The target is a putative pterin-4-alpha-carbinolamine dehydratase from Pseudomonadota, with this sequence: MSDSFCDLAGQTCVPCEGGIAALTAAEAKALMPQLHQDWELADDASYIERDFRFKGFAKAVYTTNAACFLADQQNHHPDIRMGWGYCTVRFCTHAVNGLSDNDFICAAKLDAIVGN

Its site runs from a helical patch (K29, A30, M32, P33) through a loop (Q37 to W39) and a short strand (E40 to A42) to D43. Neighbouring strands add Y47, E49, D51, R53, T88 and R90.

We start from a 94-residue minibinder: SPDVREVSVIIQIEQSDGVKVLFEVTLRVDGDTATVIDVKPERPVKNVKASVTKLPSYDPNELRFEVTQTATDPNGVELERKQRLIVHRRKHHQ

Modelled complex:
């Protein structure tokens, strides 16, 4: 299957360990429109987060597991909070103390998996 | 007041002809409230309006807002896009 290559979601995360500067606030703001509208950017551009809401627990577990699988696939991992009716996914890049392209790539891939 | 800030958000909306328009929306954040103080479309559109709504936050140090941008494109099609942001409460060394 070769149909997932038109934007951020079609890219692949690359290692960004050490030495690479975080995205600036302006750069991060410019990428936000490529994500689902529910993604939130911190005003200091240190992370992005999406709070998924559901009627029940099962979909929260499914969303958590999808994020976990995606994270291992991309070797780039979010912080996740979940419970009955919600799953909150926060991406940042510890190696740069802020945001990298990988955070946005993984967010866009998650958007594609959950289908908005 | 030292708690007053201006923050901006970029909202991109695809017009009916596929052309994308960027809007830069500036908010004034005063304590726990936010108001829209400026909206700058990148290109001509009609009926440009933006509003902001405070969202619940689970973190007492974070304020959450949703900006709703609306406009009418040159073909008379109504455009709408929402964009969320997190504003950290100002901390000081007292």
């Amino acid at each position: 299957m070769s149909d997932s290559f038109c934007d951020l979601a079609g890219q692949t995360c690359v290692p960004c360990e050490g030495g690479i500067a975080a995205l600036t606030a302006a750069e991060a703001k410019a990428l936000m429109p490529q994500l689902h509208q529910d993604w939130e950017l911190a005003d200091d551009a240190s992370y992005i987060e999406r709070d998924f809401r559901f009627k029940g627990f099962a979909k929260a577990v499914y969303t958590t597991n999808a994020a976990c699988f995606l994270a291992d696939q991309q070797n780039h991992h979010p912080d996740i909070r979940m419970g009955w009716g919600y799953c909150t996914v926060r991406f940042c890049t510890h190696a740069v103390n802020g945001l990298s392209d990988n955070d946005f790539i993984c967010a866009a891939k998650l958007d594609a998996i959950v289908g908005n | 007041s030292p708690d007053v800030r201006e923050v901006s958000v970029i909202i991109q909306i695809e017009q009916s002809d596929g052309v994308k328009v960027l809007f830069e929306v500036t908010l004034r954040v005063d304590g726990d409230t936010a108001t829209v103080i400026d909206v700058k479309p990148e290109r001509p559109v009609k009926n440009v309006k933006a509003s902001v709504t405070k969202l619940p936050s689970y973190d007492p140090n974070e304020l959450r807002f949703e900006v709703t941008q609306t406009a009418t494109d040159p073909n008379g099609v109504e455009l709408e896009r929402k964009q969320r942001l997190i504003v950290h409460r100002r901390k000081h060394h007292q």

Its sixth strand pairs with the target backbone at L41 and D43, its fifth faces the charged side chains, and its first meets the helix. All structures and binding outcomes here are computed predictions, with no measurement behind them. Each design is built on the best so far, the template, and judged against it.

The first design carries Q12L, replacing a first-strand glutamine that rests on target P33. Relative to the template, the predicted interaction is weaker. The leucine keeps P33 and also reaches target F5, as does binder K20. These added contacts do not explain the loss, and Q12 stays.

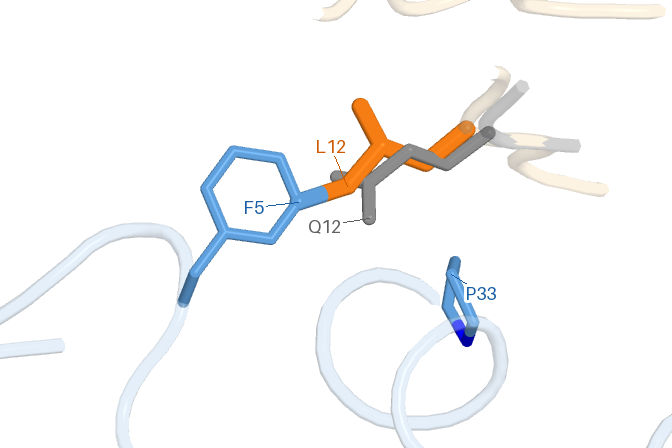
Q12L beside target F5 and P33, with the old side chain gray, the new one orange and target residues blue. These views use one predicted model apiece and draw its polar contacts as dashes; a bond that most other predictions lack is treated as absent in the text.

Y58H changes a loop tyrosine that hydrogen-bonds to target E49 and R90 and lies against target E49, R81 and T88. The variant is predicted to perform worse than the template. It has no reliable placement, but histidine may be too short to make the tyrosine's contacts.

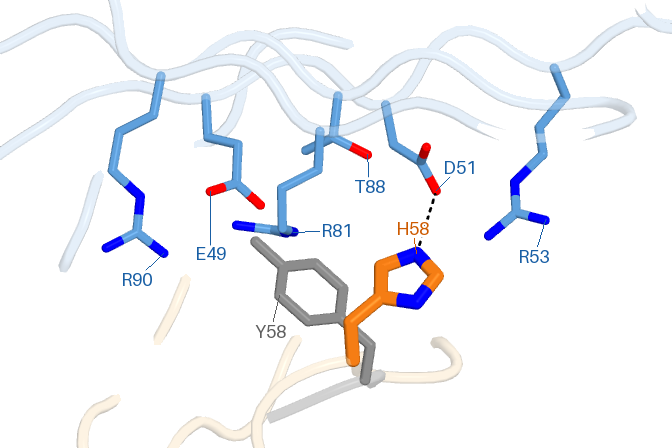
Y58H with target E49, R81, T88 and R90.

R81I+I86Y alters the sixth strand. Binder R81 hydrogen-bonds to the target backbone at P33 and L35, while I86 pairs with L41 and D43 and leans on E40 and Y47. Predicted affinity is severely compromised, and the pose is uncertain. Lost hydrogen bonds or crowding by the tyrosine could each be responsible.

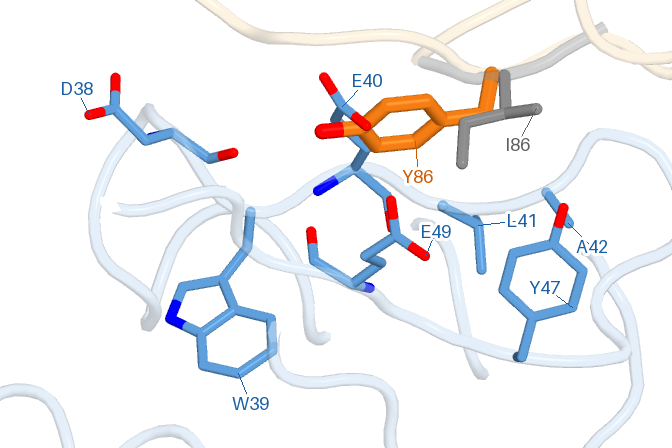
I86Y laid onto the template's pose, near target E40, L41 and Y47.

R64D+R84S removes two arginines: R64 forms salt bridges from the fifth strand to target E40 and E49, and R84 from the sixth to D38. Compared with the template, this binder shows a large loss of predicted affinity. No dependable pose emerges, but stripping positive charge and adding a carboxylate probably suits this acidic patch poorly.

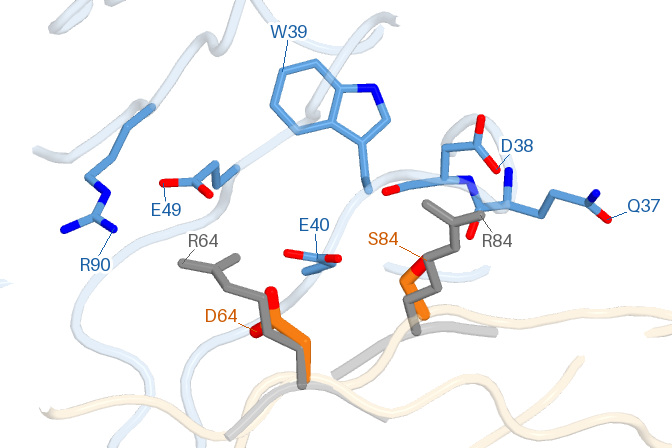
R64D+R84S laid onto the template's pose, with target D38, E40 and E49.

Y58L+R64L puts leucines in place of two partners of target E49, the loop tyrosine and the arginine that also bridges to E40. The modelled interaction is far weaker than the template's. The binder cannot be placed with confidence, though I suspect leucine offers little to carboxylates that want polar partners.

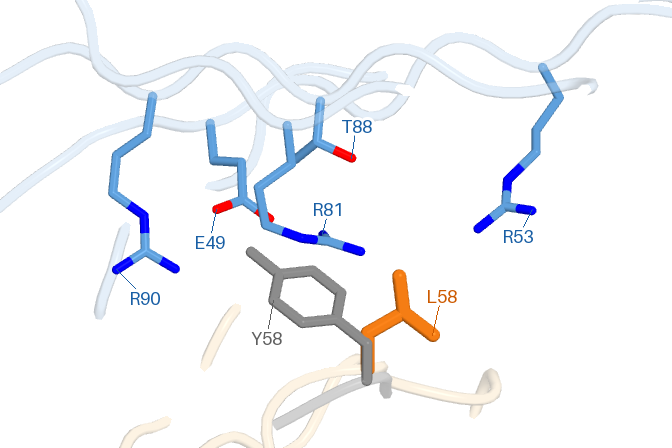
Y58L laid onto the template's pose, near target E49, T88 and R90.

L85F+V87Y changes the sixth strand on either side of I86. L85 only grazes target E40 and L41, and V87 sits against D43. This variant is predicted to perform far worse than the template, and its pose is unresolved. Two aromatic rings may disturb the strand where it pairs with the target.

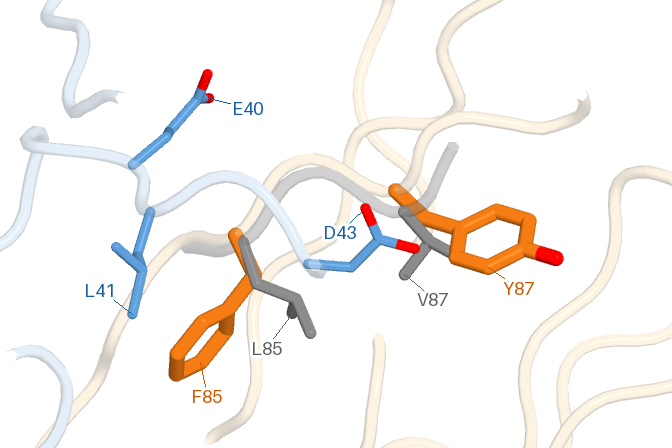
L85F+V87Y with target E40, L41 and D43.

R81L+H88Y replaces the arginine that bonds to the target backbone, along with a sixth-strand histidine that lies on target A42 and Y47 and hydrogen-bonds to D43 and Y47. Computed affinity is badly compromised, with no trustworthy pose. Tyrosine may not fit the histidine's niche, but the two substitutions cannot be separated here.

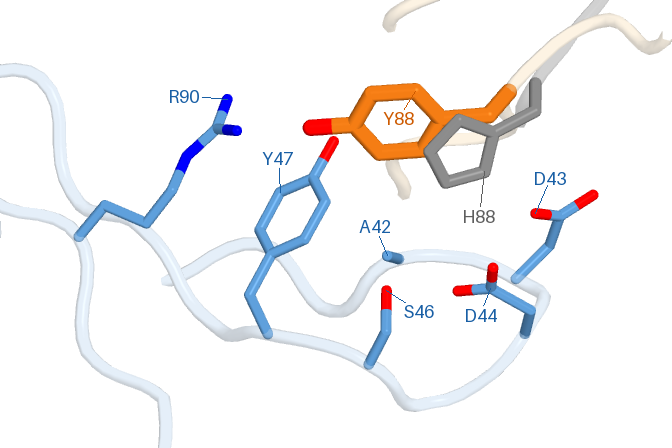
H88Y laid onto the template's pose, beside target A42, D43 and Y47.

P56E+E62R changes a loop proline with no steady target contact and a fifth-strand glutamate that hydrogen-bonds to target Y47 and pairs with R90. Compared with the template, the binder shows a large gain in predicted affinity, and it becomes the new template.

R62 keeps the bond to Y47 and forms a salt bridge with target E49, despite lying near the like charge of R90. E56 finds no steady partner, and binder Y58 loses its packing against E49 and T88 and its bond to R90. Position 62 may now suit its acidic surroundings better, though P56E could also contribute by changing the loop.

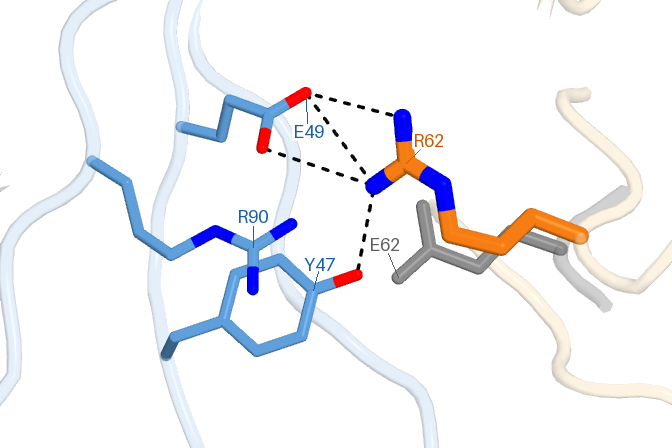
E62R with target Y47, E49 and R90.

On this template, K82S+L85H alters two sixth-strand residues at the fringe: K82 brushes target Q37, and L85 brushes E40 and L41. The predicted interaction is far weaker. S82 remains marginal, while H85 hydrogen-bonds to the L41 backbone and touches D43. The contacts do not account for the drop, so the cost may lie within the binder.

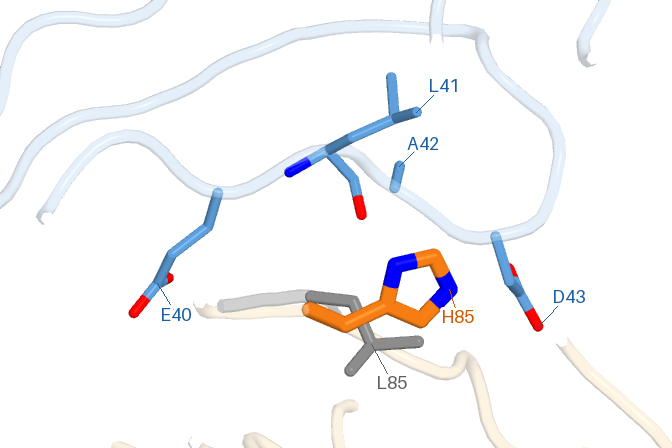
L85H with target E40, L41, A42 and D43.

I10L+H88F changes a first-strand isoleucine lying against target K29 and the histidine that bonds to Y47 and, through backbone, to D43. The variant is expected to perform far worse than the template. Its placement is uncertain. Phenylalanine cannot make a side-chain hydrogen bond, which is a plausible cost, but I10L may share the blame.

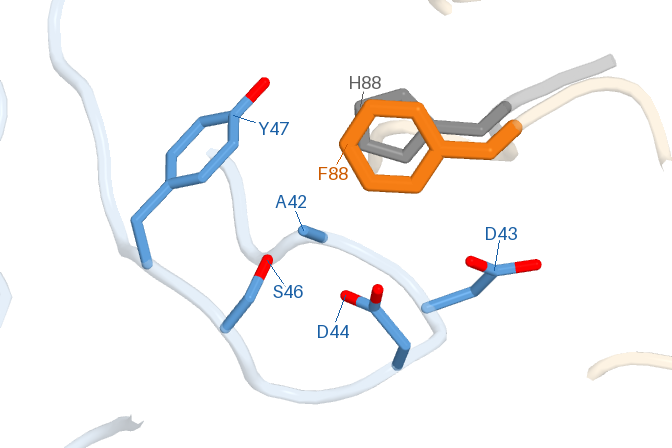
H88F near target A42, D43 and Y47.

H88R changes that histidine alone, with its links to target D43 and Y47. Predicted affinity is severely compromised. The arginine forms a salt bridge with target D44 instead, and binder R62 also loses its hydrogen bond to Y47. This niche seems to favor a compact polar ring over a long, charged side chain.

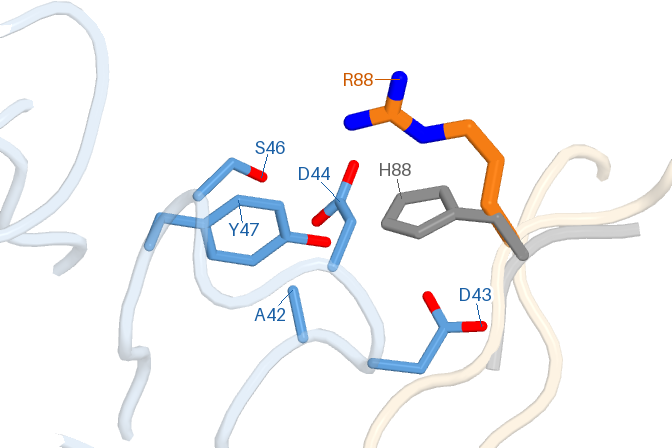
H88R with target D43, D44 and Y47.

L85A trims the leucine that skims target E40 and L41. Compared with the template, the binder shows a large loss of computed affinity. Alanine skims the same residues, so the interface offers no explanation. Leucine may support the binder's own packing or the shape of its sixth strand.

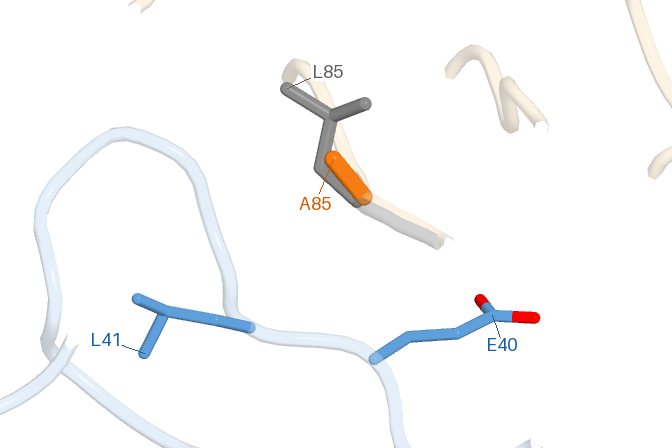
L85A beside target E40 and L41.

V7K+I86T replaces a first-strand valine just within reach of target D43 and the isoleucine that covers E40 and Y47 at the strand pairing. The modelled interaction is far weaker than the template's, and no pose is reliable. Threonine would offer Y47 less hydrophobic surface, although the new lysine could be disruptive too.

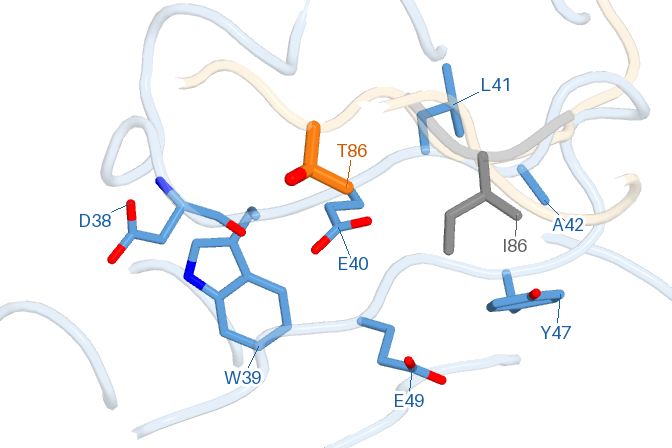
I86T laid onto the template's pose, near target E40, L41 and Y47.

R62H exchanges the arginine that bonds to target Y47 and bridges to E49. The variant is predicted to perform on par with the template, which keeps R62. Histidine makes only glancing contact with both residues, and binder Y58 settles against target D51. The salt bridge therefore looks dispensable, and the earlier gain may owe more to removing E62, or to P56E.

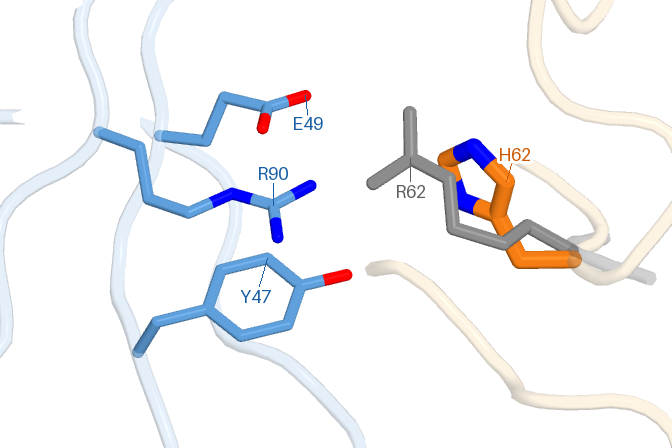
R62H with target Y47, E49 and R90.

Q69L replaces a fifth-strand glutamine that has no lasting contact with the target. Predicted affinity is improved, and this design becomes the template. Leucine makes no lasting contact either, and the one addition, binder E66 approaching the like charge of target D38, does not explain a gain. A steadier binder sheet is one possibility.

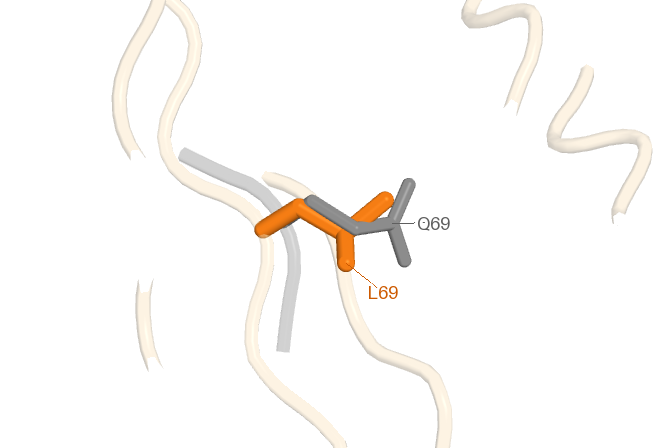
Q69L, with no target residue close enough to be drawn.

S8D+R81K changes a first-strand serine that hydrogen-bonds to target K29 and the arginine that now rests on target Q37. Compared with the template, the binder shows a loss of predicted affinity. D8 hardly reaches K29 despite their opposite charges, K81 has no steady partner, and binder Q83 leaves target M32. Either substitution could be loosening this end of the interface.

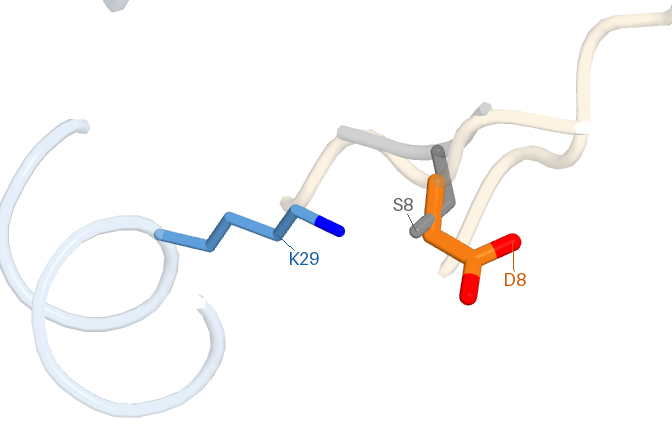
S8D beside target K29.

Y58H+L85M alters two peripheral residues: Y58 now only brushes target R53 and T88, and L85 brushes E40 and L41. The predicted interaction is neither clearly stronger nor weaker, so the template stands. H58 has no steady contact, M85 grazes the same residues as leucine, and binder Q83 loses its contacts with target M32 and W39. Y58H may be tolerated this time because the tyrosine has already disengaged, and methionine plausibly preserves the leucine's hydrophobic bulk.

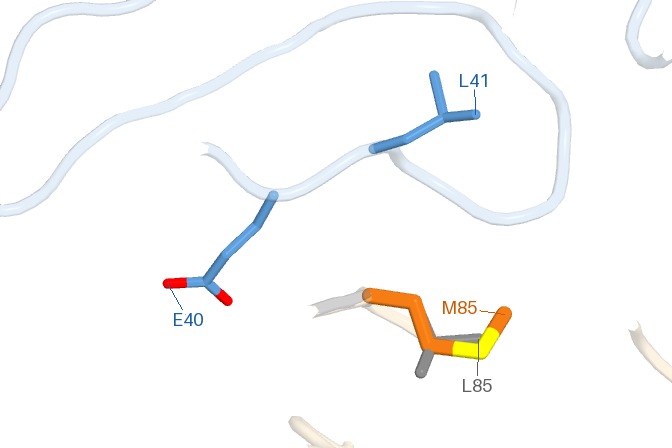
L85M beside target E40 and L41.

R64Y+R84E replaces R64, which bridges to target E40, and R84, which bridges to both D38 and E40. The variant is predicted to perform far worse than the template. There is no secure pose to inspect, but neither new residue can form those salt bridges, and the acidic patch probably repels E84.

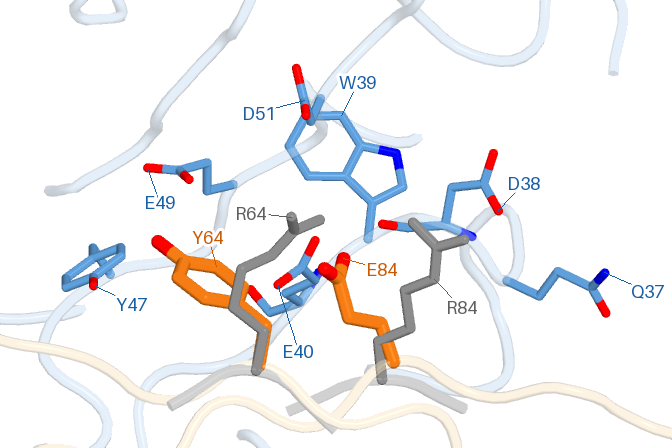
R64Y+R84E laid onto the template's pose, with target D38, E40 and E49.

I10L+Q83V changes I10, lying on target K29 and P33, and Q83, which touches M32 and hydrogen-bonds to the W39 backbone. Computed affinity is severely compromised. L10 keeps only K29, and V83 merely grazes Q37. Poorer packing against the helix is a plausible cause, but neither substitution is isolated, and Y58H+L85M loses the same Q83 contacts without a clear penalty.

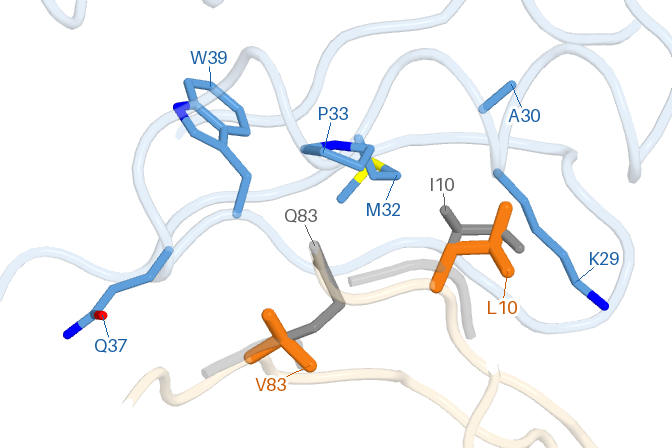
I10L+Q83V with target K29, M32, P33, Q37 and W39.

The best design overall carries P56E+E62R+Q69L. It is predicted to bind far better than the starting design, with a confidently modelled interface: SPDVREVSVIIQIEQSDGVKVLFEVTLRVDGDTATVIDVKPERPVKNVKASVTKLESYDPNRLRFEVTLTATDPNGVELERKQRLIVHRRKHHQ

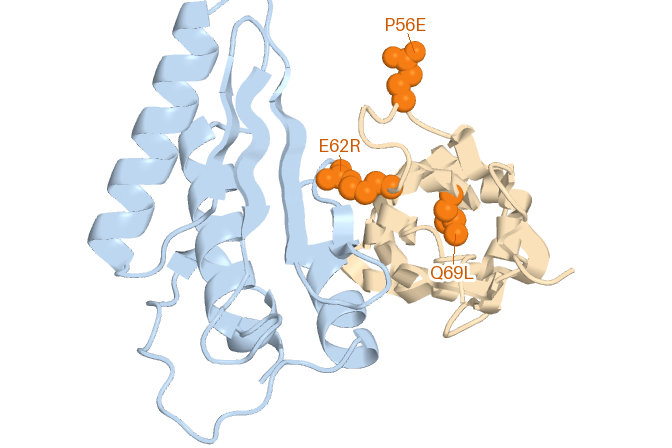
The final complex, with the target pale blue, the binder pale orange and the side chains that differ from the start as orange spheres.

The predictions favor a binder that pairs a strand with target L41 and D43, with a branched hydrophobic residue at binder position 86 over E40 and Y47, and a histidine at 88 bonding to Y47. They favor arginines at 64 and 84, facing target D38 and E40. At binder position 62, arginine and histidine do about equally well alongside E56. Toward the target's helix and adjoining loop, they favor keeping binder S8, I10, Q12, R81 and Q83, though only Q12 is tested alone. Leucine at 69 and leucine or methionine at 85 are also preferred, despite little or no target contact.

The predictions disfavor acidic residues in place of the arginines facing the acidic patch, larger aromatic rings across binder positions 85 to 88, and shrinking L85 to alanine. Much of that evidence comes from paired substitutions, so it speaks more firmly about regions than about single residues.